A minibinder against a Bacteroidota nicotinamidase-related amidase

The starting design was a small helical protein of 80 residues, set against a nicotinamidase-related amidase from Bacteroidota. All structures and binding effects here were computed, not observed.

Target sequence: MSNSCIVVIDPQKDFISESGNYAGRHNGIRQMLDAKEKINGLVHSVNKNHVIIVTSDYKKDQFGTGLSICIPGTEGHETDIDVDPAYTFMTKTQHSCFSSAGFIHHLKRNDIKRLLLCGFLAEYCVMQTALDALRLGYEVVLIQDSIGTGDDVQHRKEQMLISLKEQGAAVQNSFA

Starting binder: MKVSEEELKEIKEELKKLGFEDSSIFSAGLKTEPGKPVNVDDLTAEELYKAFKFQEPFLGPDNPPEYEELVKKFIKKMEQ

This is the structural model for those sequences.
């Protein structure tokens, strides 16, 4: 559908590398590594101009003391999926992708009506982006096998999917 | 009011010490402007309660332990 885009949220080493800061705070990231592989399949299977990569530029302790993640200039900030320079690249500074003026302008300029959401973390950036998108009138599709969070907190992903379905989001698996 | 203004002020100051002064973690449970963080000083006790109730099932090891304690304590006071 020409009015859809795939939004890959925070595919960054701090979330999806075993040496990243997220793995140091949680007991396992295998579900996120599985989601990364699904994302790679998905972005290779679609028209490149329908892919938006959104990465976070965060500050030290931005979401509480003792956790610093995705800080520009660090290895953890770097993307860790297959990327193509023809994809659209955006940055954000808060959980929701709607904190990015560039993201908002891109959606409006291209008359995007439907967002297919994948990426990290299910209960934070993905959920807050979905909530904002629904409130703004976008059709939201959650690509559940391409959305990840820590192995020790999978109940959060389940709760997030239930909550967003109740609010009108669709839930699918990836095309790959 | 189940939480006094003085108690609310103390909780807000503790949140700020933990790094939660102007944060998007409060916006998921509130009708706030999309994409914008929420300043904790702008929240009424009822708004803070709604934000904390939304977050309660998501509390865990990635939160400062003091934050989890504040959330649970405040919710308990508001539900008395």
């Amino acid at each position: 559908m020409s009015n859809s885009c795939i939004v890959v949220i925070d595919p960054q080493k701090d979330f999806i590398s075993e040496s990243g800061n997220y793995a140091g705070r949680h007991n396992g990231i295998r579900q996120m590594l599985d989601a990364k592989e699904k994302i790679n399949g998905l972005v290779h299977s679609v028209n490149k101009n329908h892919v938006i990569i959104v990465t976070s530029d965060y500050k030290k302790d931005q979401f509480g003391t003792g956790l610093s993640i995705c800080i520009p200039g660090t290895e953890g900030h770097e993307t860790d999926i297959d990327v193509d320079p023809a994809y659209t690249f955006m940055t954000k500074t808060q959980h929701s992708c709607f904190s990015s003026a560039g993201f908002i302008h891109h959606l409006k300029r291209n008359d995007i009506k439907r967002l297919l959401l994948c990426g990290f973390l299910a209960e934070y950036c993905v959920m807050q982006t979905a909530l904002d998108a629904l409130r703004l009138g976008y059709e939201v599709v959650l690509i559940q096998d391409s959305i990840g969070t820590g192995d020790d907190v999978q109940h959060r992903k389940e709760q997030m999917l239930i909550s967003l379905k109740e609010q009108g989001a669709a839930v699918q698996n990836s095309f790959a | 009011m189940k939480v006094s203004e003085e108690e609310l002020k103390e909780i807000k100051e503790e949140l700020k010490k933990l790094g939660f002064e102007d944060s998007s973690i409060f916006s998921a449970g509130l009708k706030t402007e999309p994409g914008k963080p929420v300043n904790v000083d702008d929240l009424t006790a009822e708004e803070l309660y709604k934000a904390f109730k939304f977050q309660e099932p998501f509390l865990g090891p990635d939160n400062p332990p003091e934050y989890e304690e504040l959330v649970k304590k405040f919710i308990k006071k508001m539900e008395q």

The binder's second helix lay against target Gln94, His95 and Gln128, and its third against target Met127, Arg156 and Gln159. Binder loops reached the target's Phe63–Thr65 loop and the helix carrying Asp132 and Leu136, while binder Asp62 formed a salt bridge with target Arg156.

The first mutant was Pro64Ser, at a binder loop residue that rested on target Gly64. With this swap, binding was predicted to be poorer. No reliable placement emerged, perhaps because serine offers less nonpolar surface and leaves the loop more flexible. The starting design remained the current lead.

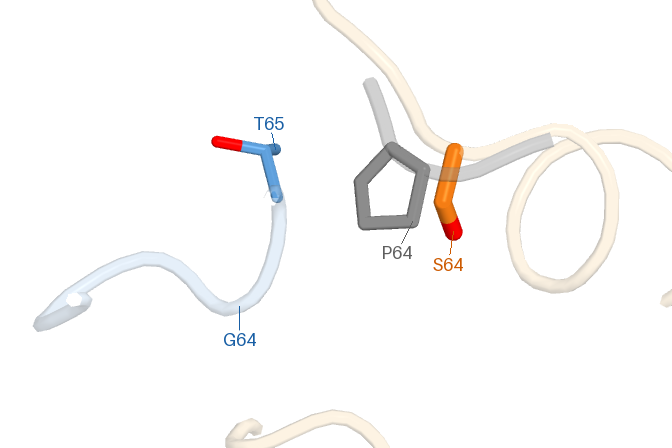
Pro64Ser near target Gly64 and Thr65, with the old side chain gray, the new one orange and target residues blue. Throughout, dashed lines are the polar contacts of just the one model drawn; only those that persist from model to model count as bonds in the text.

Next came Pro57Glu, Leu59Gln and Lys73Glu together. In the third helix, Pro57 had grazed target His155 and Arg156, and Leu59 had brushed Arg156; Lys73, in the fourth, had no lasting contact. As a result of the swaps, predicted affinity rose sharply, and all three were carried forward. Gln59 lay against target Glu123 and Tyr124, hydrogen-bonding to the Glu123 backbone and, through its own backbone, to Arg156. Glu57 only skimmed target Gln159, Glu73 stayed clear, and binder Phe58 shifted from target Glu123 and Arg156 toward Ser163. Glutamine plausibly suited this polar patch, though removing a helical proline may also have helped.

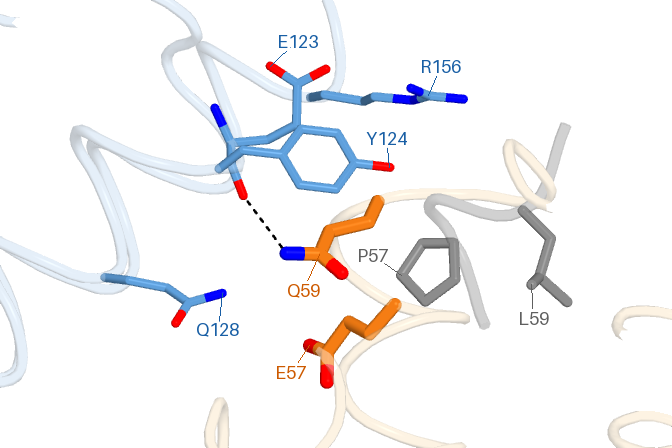
Leu59Gln and Pro57Glu near target Glu123, Tyr124 and Arg156, with the old binder laid onto the new pose.

Another mutant combined Leu18Gln, Ile25Gln and Pro37Ala. Leu18, in the first helix, had grazed target Thr65; Ile25, in the second, had brushed target Phe63 and His95; and the loop residue Pro37 had rested on target Gln94. This binder was expected to bind far less avidly than the current lead. It had no dependable pose, and the loss could not be assigned to any one swap.

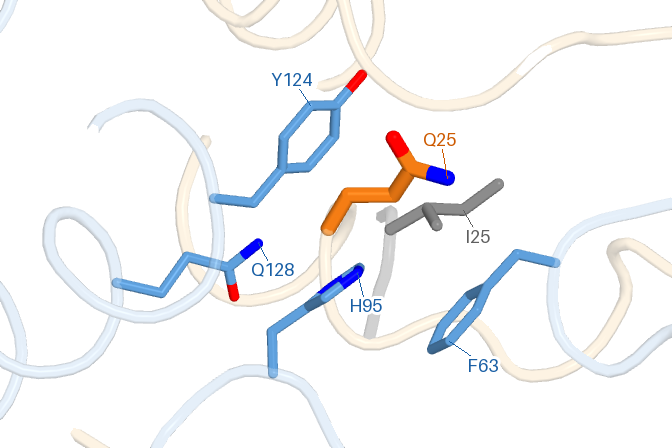
Ile25Gln laid onto the earlier pose, near target Phe63, His95 and Gln128.

Glu14Lys, Gln59Leu and Asn63Glu followed. Glu14, in the first helix, had no steady partner, Gln59 held its hydrogen bonds, and the loop residue Asn63 grazed target Phe63. The computed verdict was strongly destabilizing for binding. The complex was left uncertain. Leucine cannot make glutamine's side-chain hydrogen bond, a possible cause, although the charge changes could also have mattered.

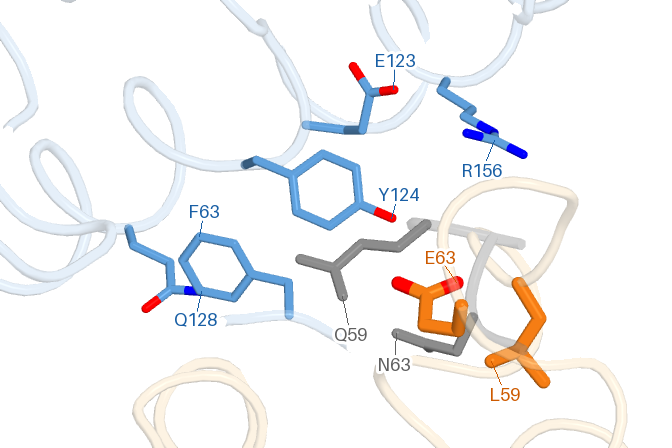
Gln59Leu and Asn63Glu laid onto the earlier pose, near target Phe63, Glu123, Tyr124 and Arg156.

Phe58Leu altered a third-helix ring seated against target Met127, Gln159 and Ser163. With this swap, binding was likely to be much poorer. Leucine still met Met127 and Gln159 but no longer Ser163, suggesting that it filled the site less completely.

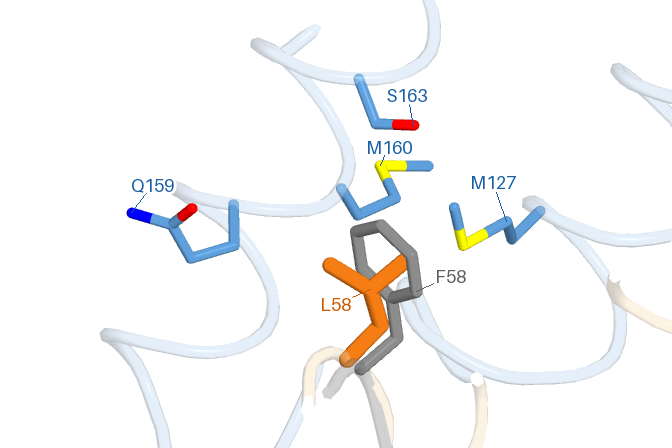
Phe58Leu beside target Met127, Gln159, Met160 and Ser163.

Leu18Gln was then tried alone, where leucine had only brushed target Thr65. Predicted affinity fell steeply as a result. The binder could not be placed with confidence, an effect that so light a contact did not explain.

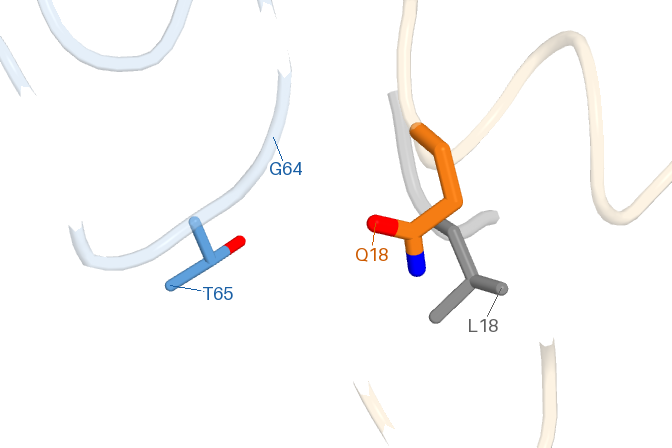
Leu18Gln laid onto the earlier pose, near target Gly64 and Thr65.

Phe58Met returned to the ring lying against target Met127, Gln159 and Ser163. This mutant was expected to bind less avidly than the current lead. Methionine also missed Ser163, and binder Phe54 lost touch with target Leu131, although the Gln59 backbone gained a hydrogen bond to target Tyr124. A flexible chain apparently replaced the broad ring only in part.

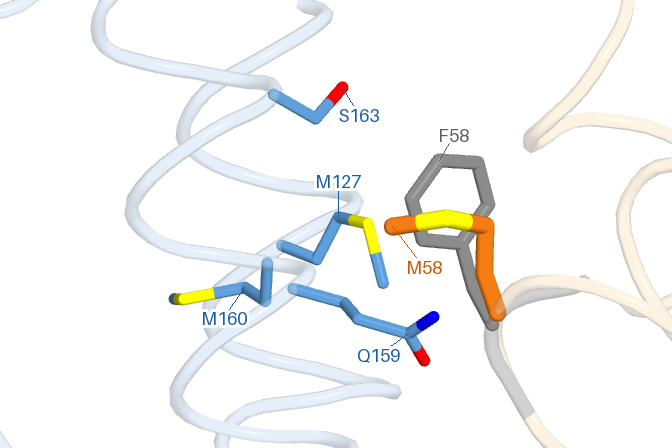
Phe58Met beside target Met127, Gln159, Met160 and Ser163.

Ser24Met, Ala28Asn and Gln59Val were made together. In the second helix, Ser24 had hydrogen-bonded to target Gln94 and His95, and Ala28 had sat against target Gln128; Gln59 had engaged target Glu123, Tyr124 and Arg156. The predicted verdict was heavily destabilizing for binding. No convincing pose was found. Larger residues may have crowded the second helix's contact face, and side-chain hydrogen bonds were given up at both 24 and 59, but these effects were not separated.

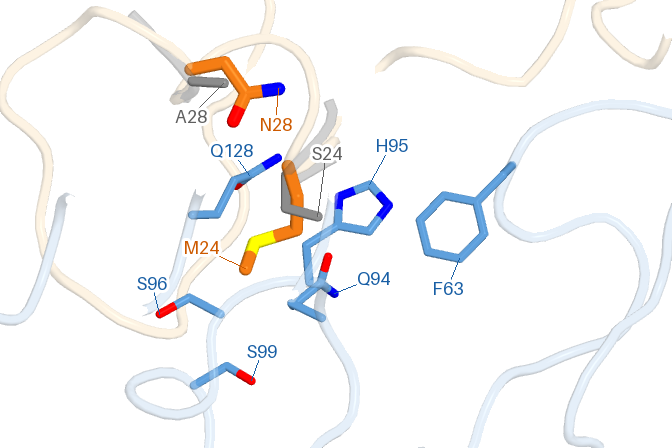
Ser24Met and Ala28Asn laid onto the earlier pose, near target Gln94, His95 and Gln128.

Pro64Trp replaced a proline that, in the current lead, only skimmed target Thr65. With tryptophan there, binding was predicted to be comparable. The indole lay against target Phe63 and Leu67, so the added contact may have offset lost loop rigidity. Proline was kept.

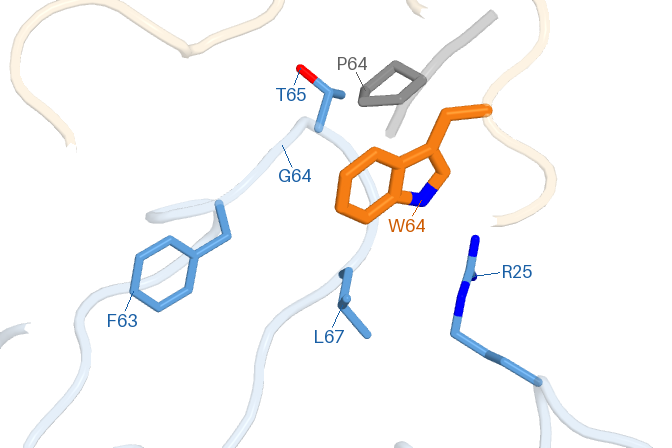
Pro64Trp near target Phe63, Gly64, Thr65 and Leu67.

The next mutant joined Leu18Gln, Pro37Ala and Asn63His. Leu18 had grazed target Thr65, Pro37 had rested on target Gln94, and Asn63 had brushed target Phe63. As a result, computed affinity increased, and this became the current lead. His63 hydrogen-bonded to the backbone of target Phe63, Ala37 kept the Gln94 contact, and Gln18 lightly met target Gly64 and Thr65. The histidine's bond was a plausible contributor, though never isolated. Leu18Gln had fared badly alone, so its effect evidently depended on the accompanying swaps.

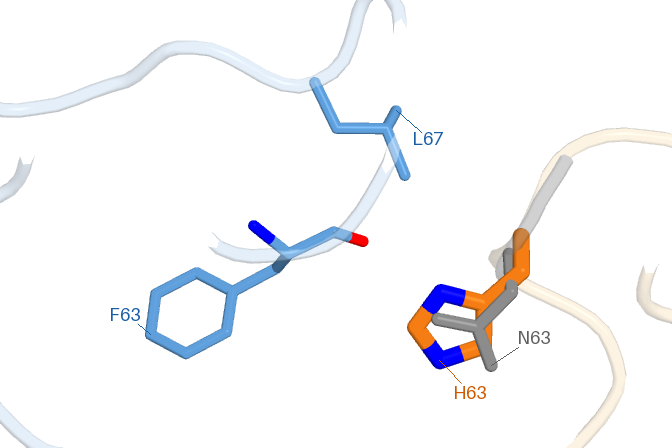
Asn63His beside target Phe63 and Leu67.

Gln18Leu, Phe58Tyr and Gln59Leu came next. Gln18 had skimmed target Gly64 and Thr65, Phe58 had occupied the site by target Met127, and Gln59 had bonded to target Glu123 and Arg156. This binder was predicted to bind much less avidly than the current lead. Its placement was unreliable. Glutamine's hydrogen bonding was again removed, and tyrosine's hydroxyl may have fitted poorly, but neither could be singled out.

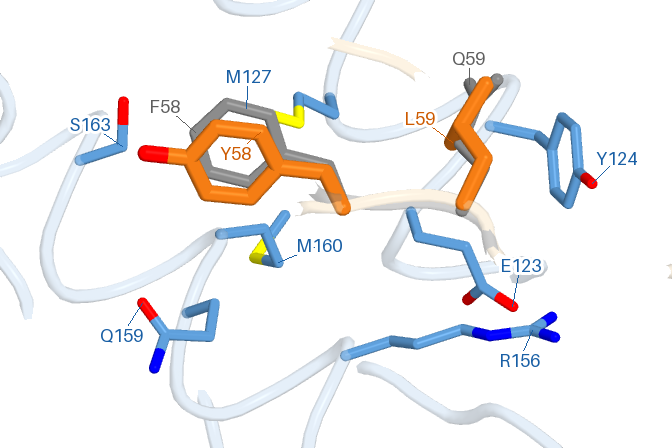
Phe58Tyr and Gln59Leu near target Glu123, Tyr124, Met127, Arg156 and Ser163.

Ile25Gln was tested by itself, at an isoleucine that now leaned on target Phe63. The modelled verdict was strongly destabilizing for binding. Glutamine lost that contact and merely grazed target His95 and Gln128, suggesting that the aromatic ring needed a hydrophobic partner here.

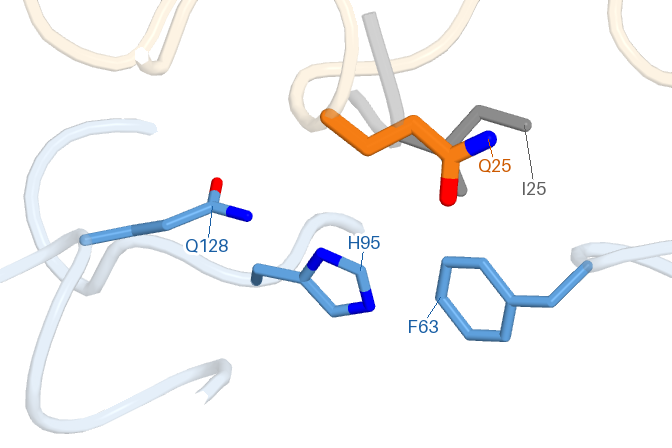
Ile25Gln near target Phe63, His95 and Gln128.

Phe20Met, Leu30Tyr and Phe54Met were combined. In the binder's loops, Phe20 had covered target Phe63 and Gly64, and Leu30 had brushed target Arg135; Phe54, in the third helix, had pressed against target Met127 and Leu131. With these swaps, binding was likely to be far poorer. Met20 only grazed target Gln62, Met54 scarcely reached Met127 and Leu131, and Tyr30 stayed marginal. Lost aromatic packing was the probable cause, though the share of each ring was unknown.

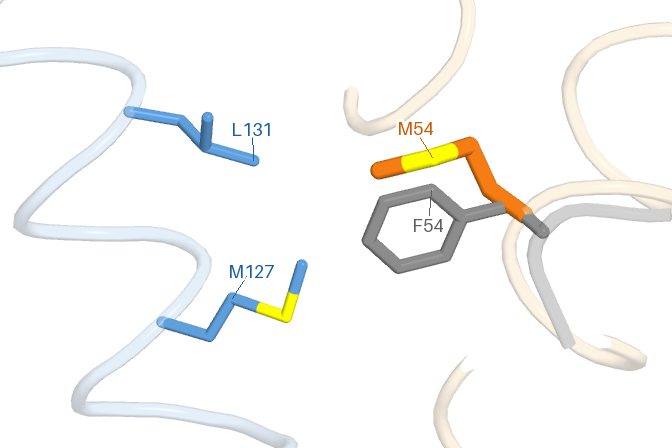
Phe54Met beside target Met127 and Leu131.

Gly19Thr changed a loop glycine in slight contact with target Gln62. Predicted affinity dropped sharply as a result. No trustworthy pose remained. Glycine permits backbone angles that a branched residue resists, so threonine may have distorted the turn leading into binder Phe20.

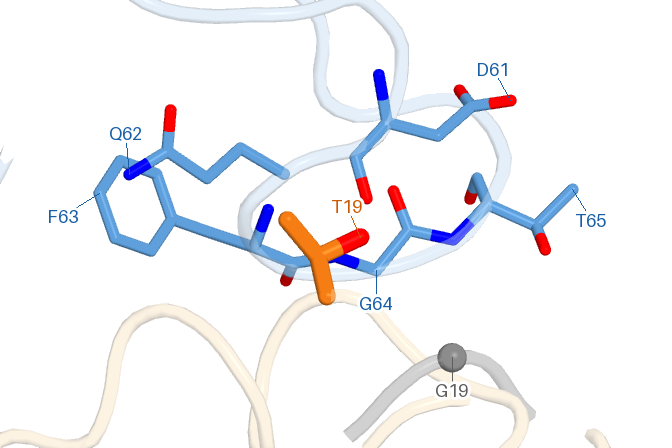
Gly19Thr laid onto the earlier pose, near target Gln62, Phe63 and Gly64.

Asp22Tyr changed a loop residue with no persistent target contact. This mutant was expected to bind more avidly than the current lead, and replaced it. Tyr22 did not engage the target either. Binder Pro64 gained contact with target Gly64, while the Ser24 backbone lost a hydrogen bond to target Gln94. These contacts did not clearly explain the gain.

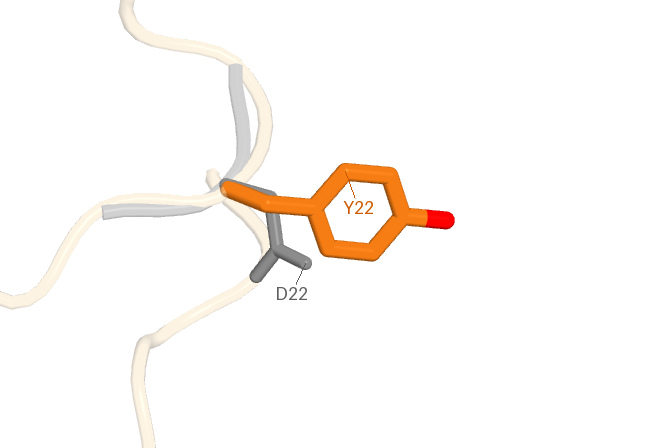
Asp22Tyr, with no target residue close enough to be drawn.

That mutant was the best overall, with a confidently modelled interface and predicted binding far better than the start. It carried Leu18Gln, Asp22Tyr, Pro37Ala, Pro57Glu, Leu59Gln, Asn63His and Lys73Glu.

Final binder: MKVSEEELKEIKEELKKQGFEYSSIFSAGLKTEPGKAVNVDDLTAEELYKAFKFQEEFQGPDHPPEYEELVKEFIKKMEQ

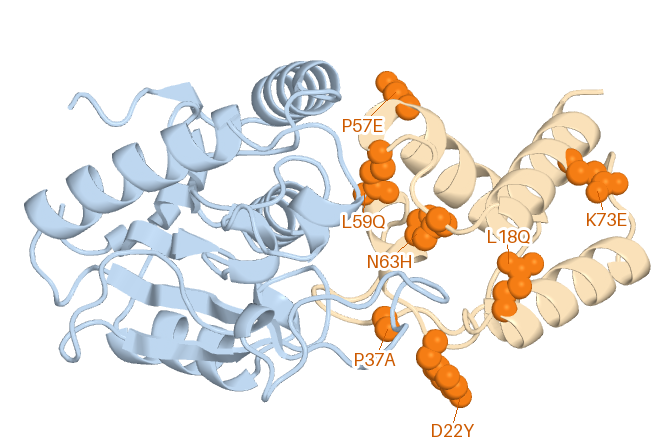
The final complex, with the target pale blue, the binder pale orange and side chains that differ from the start as orange spheres.

For this target, the predictions favored hydrophobic anchors flanked by hydrogen bonds. The clearest preferences were phenylalanine at binder position 58, against target Met127, Gln159 and Ser163, and isoleucine at 25, against target Phe63. Combined swaps also supported aromatic rings at 20 and 54, small residues at 24 and 28, with serine bonding to target Gln94 and His95, and glutamine at 59, beside target Glu123 and Tyr124. Binder Asp62 kept its salt bridge to target Arg156, and binder Pro34 and Gly35 met target Asp132, but these were never varied.

The predictions argued against aliphatic replacements at 58, a polar residue at 25, threonine in place of Gly19 and, less directly, nonpolar residues at 59. Position 64 accepted proline or tryptophan, whereas serine fared worse in the starting design. Glutamine at 18 was favored only alongside Ala37 and His63, so those swaps are best kept together.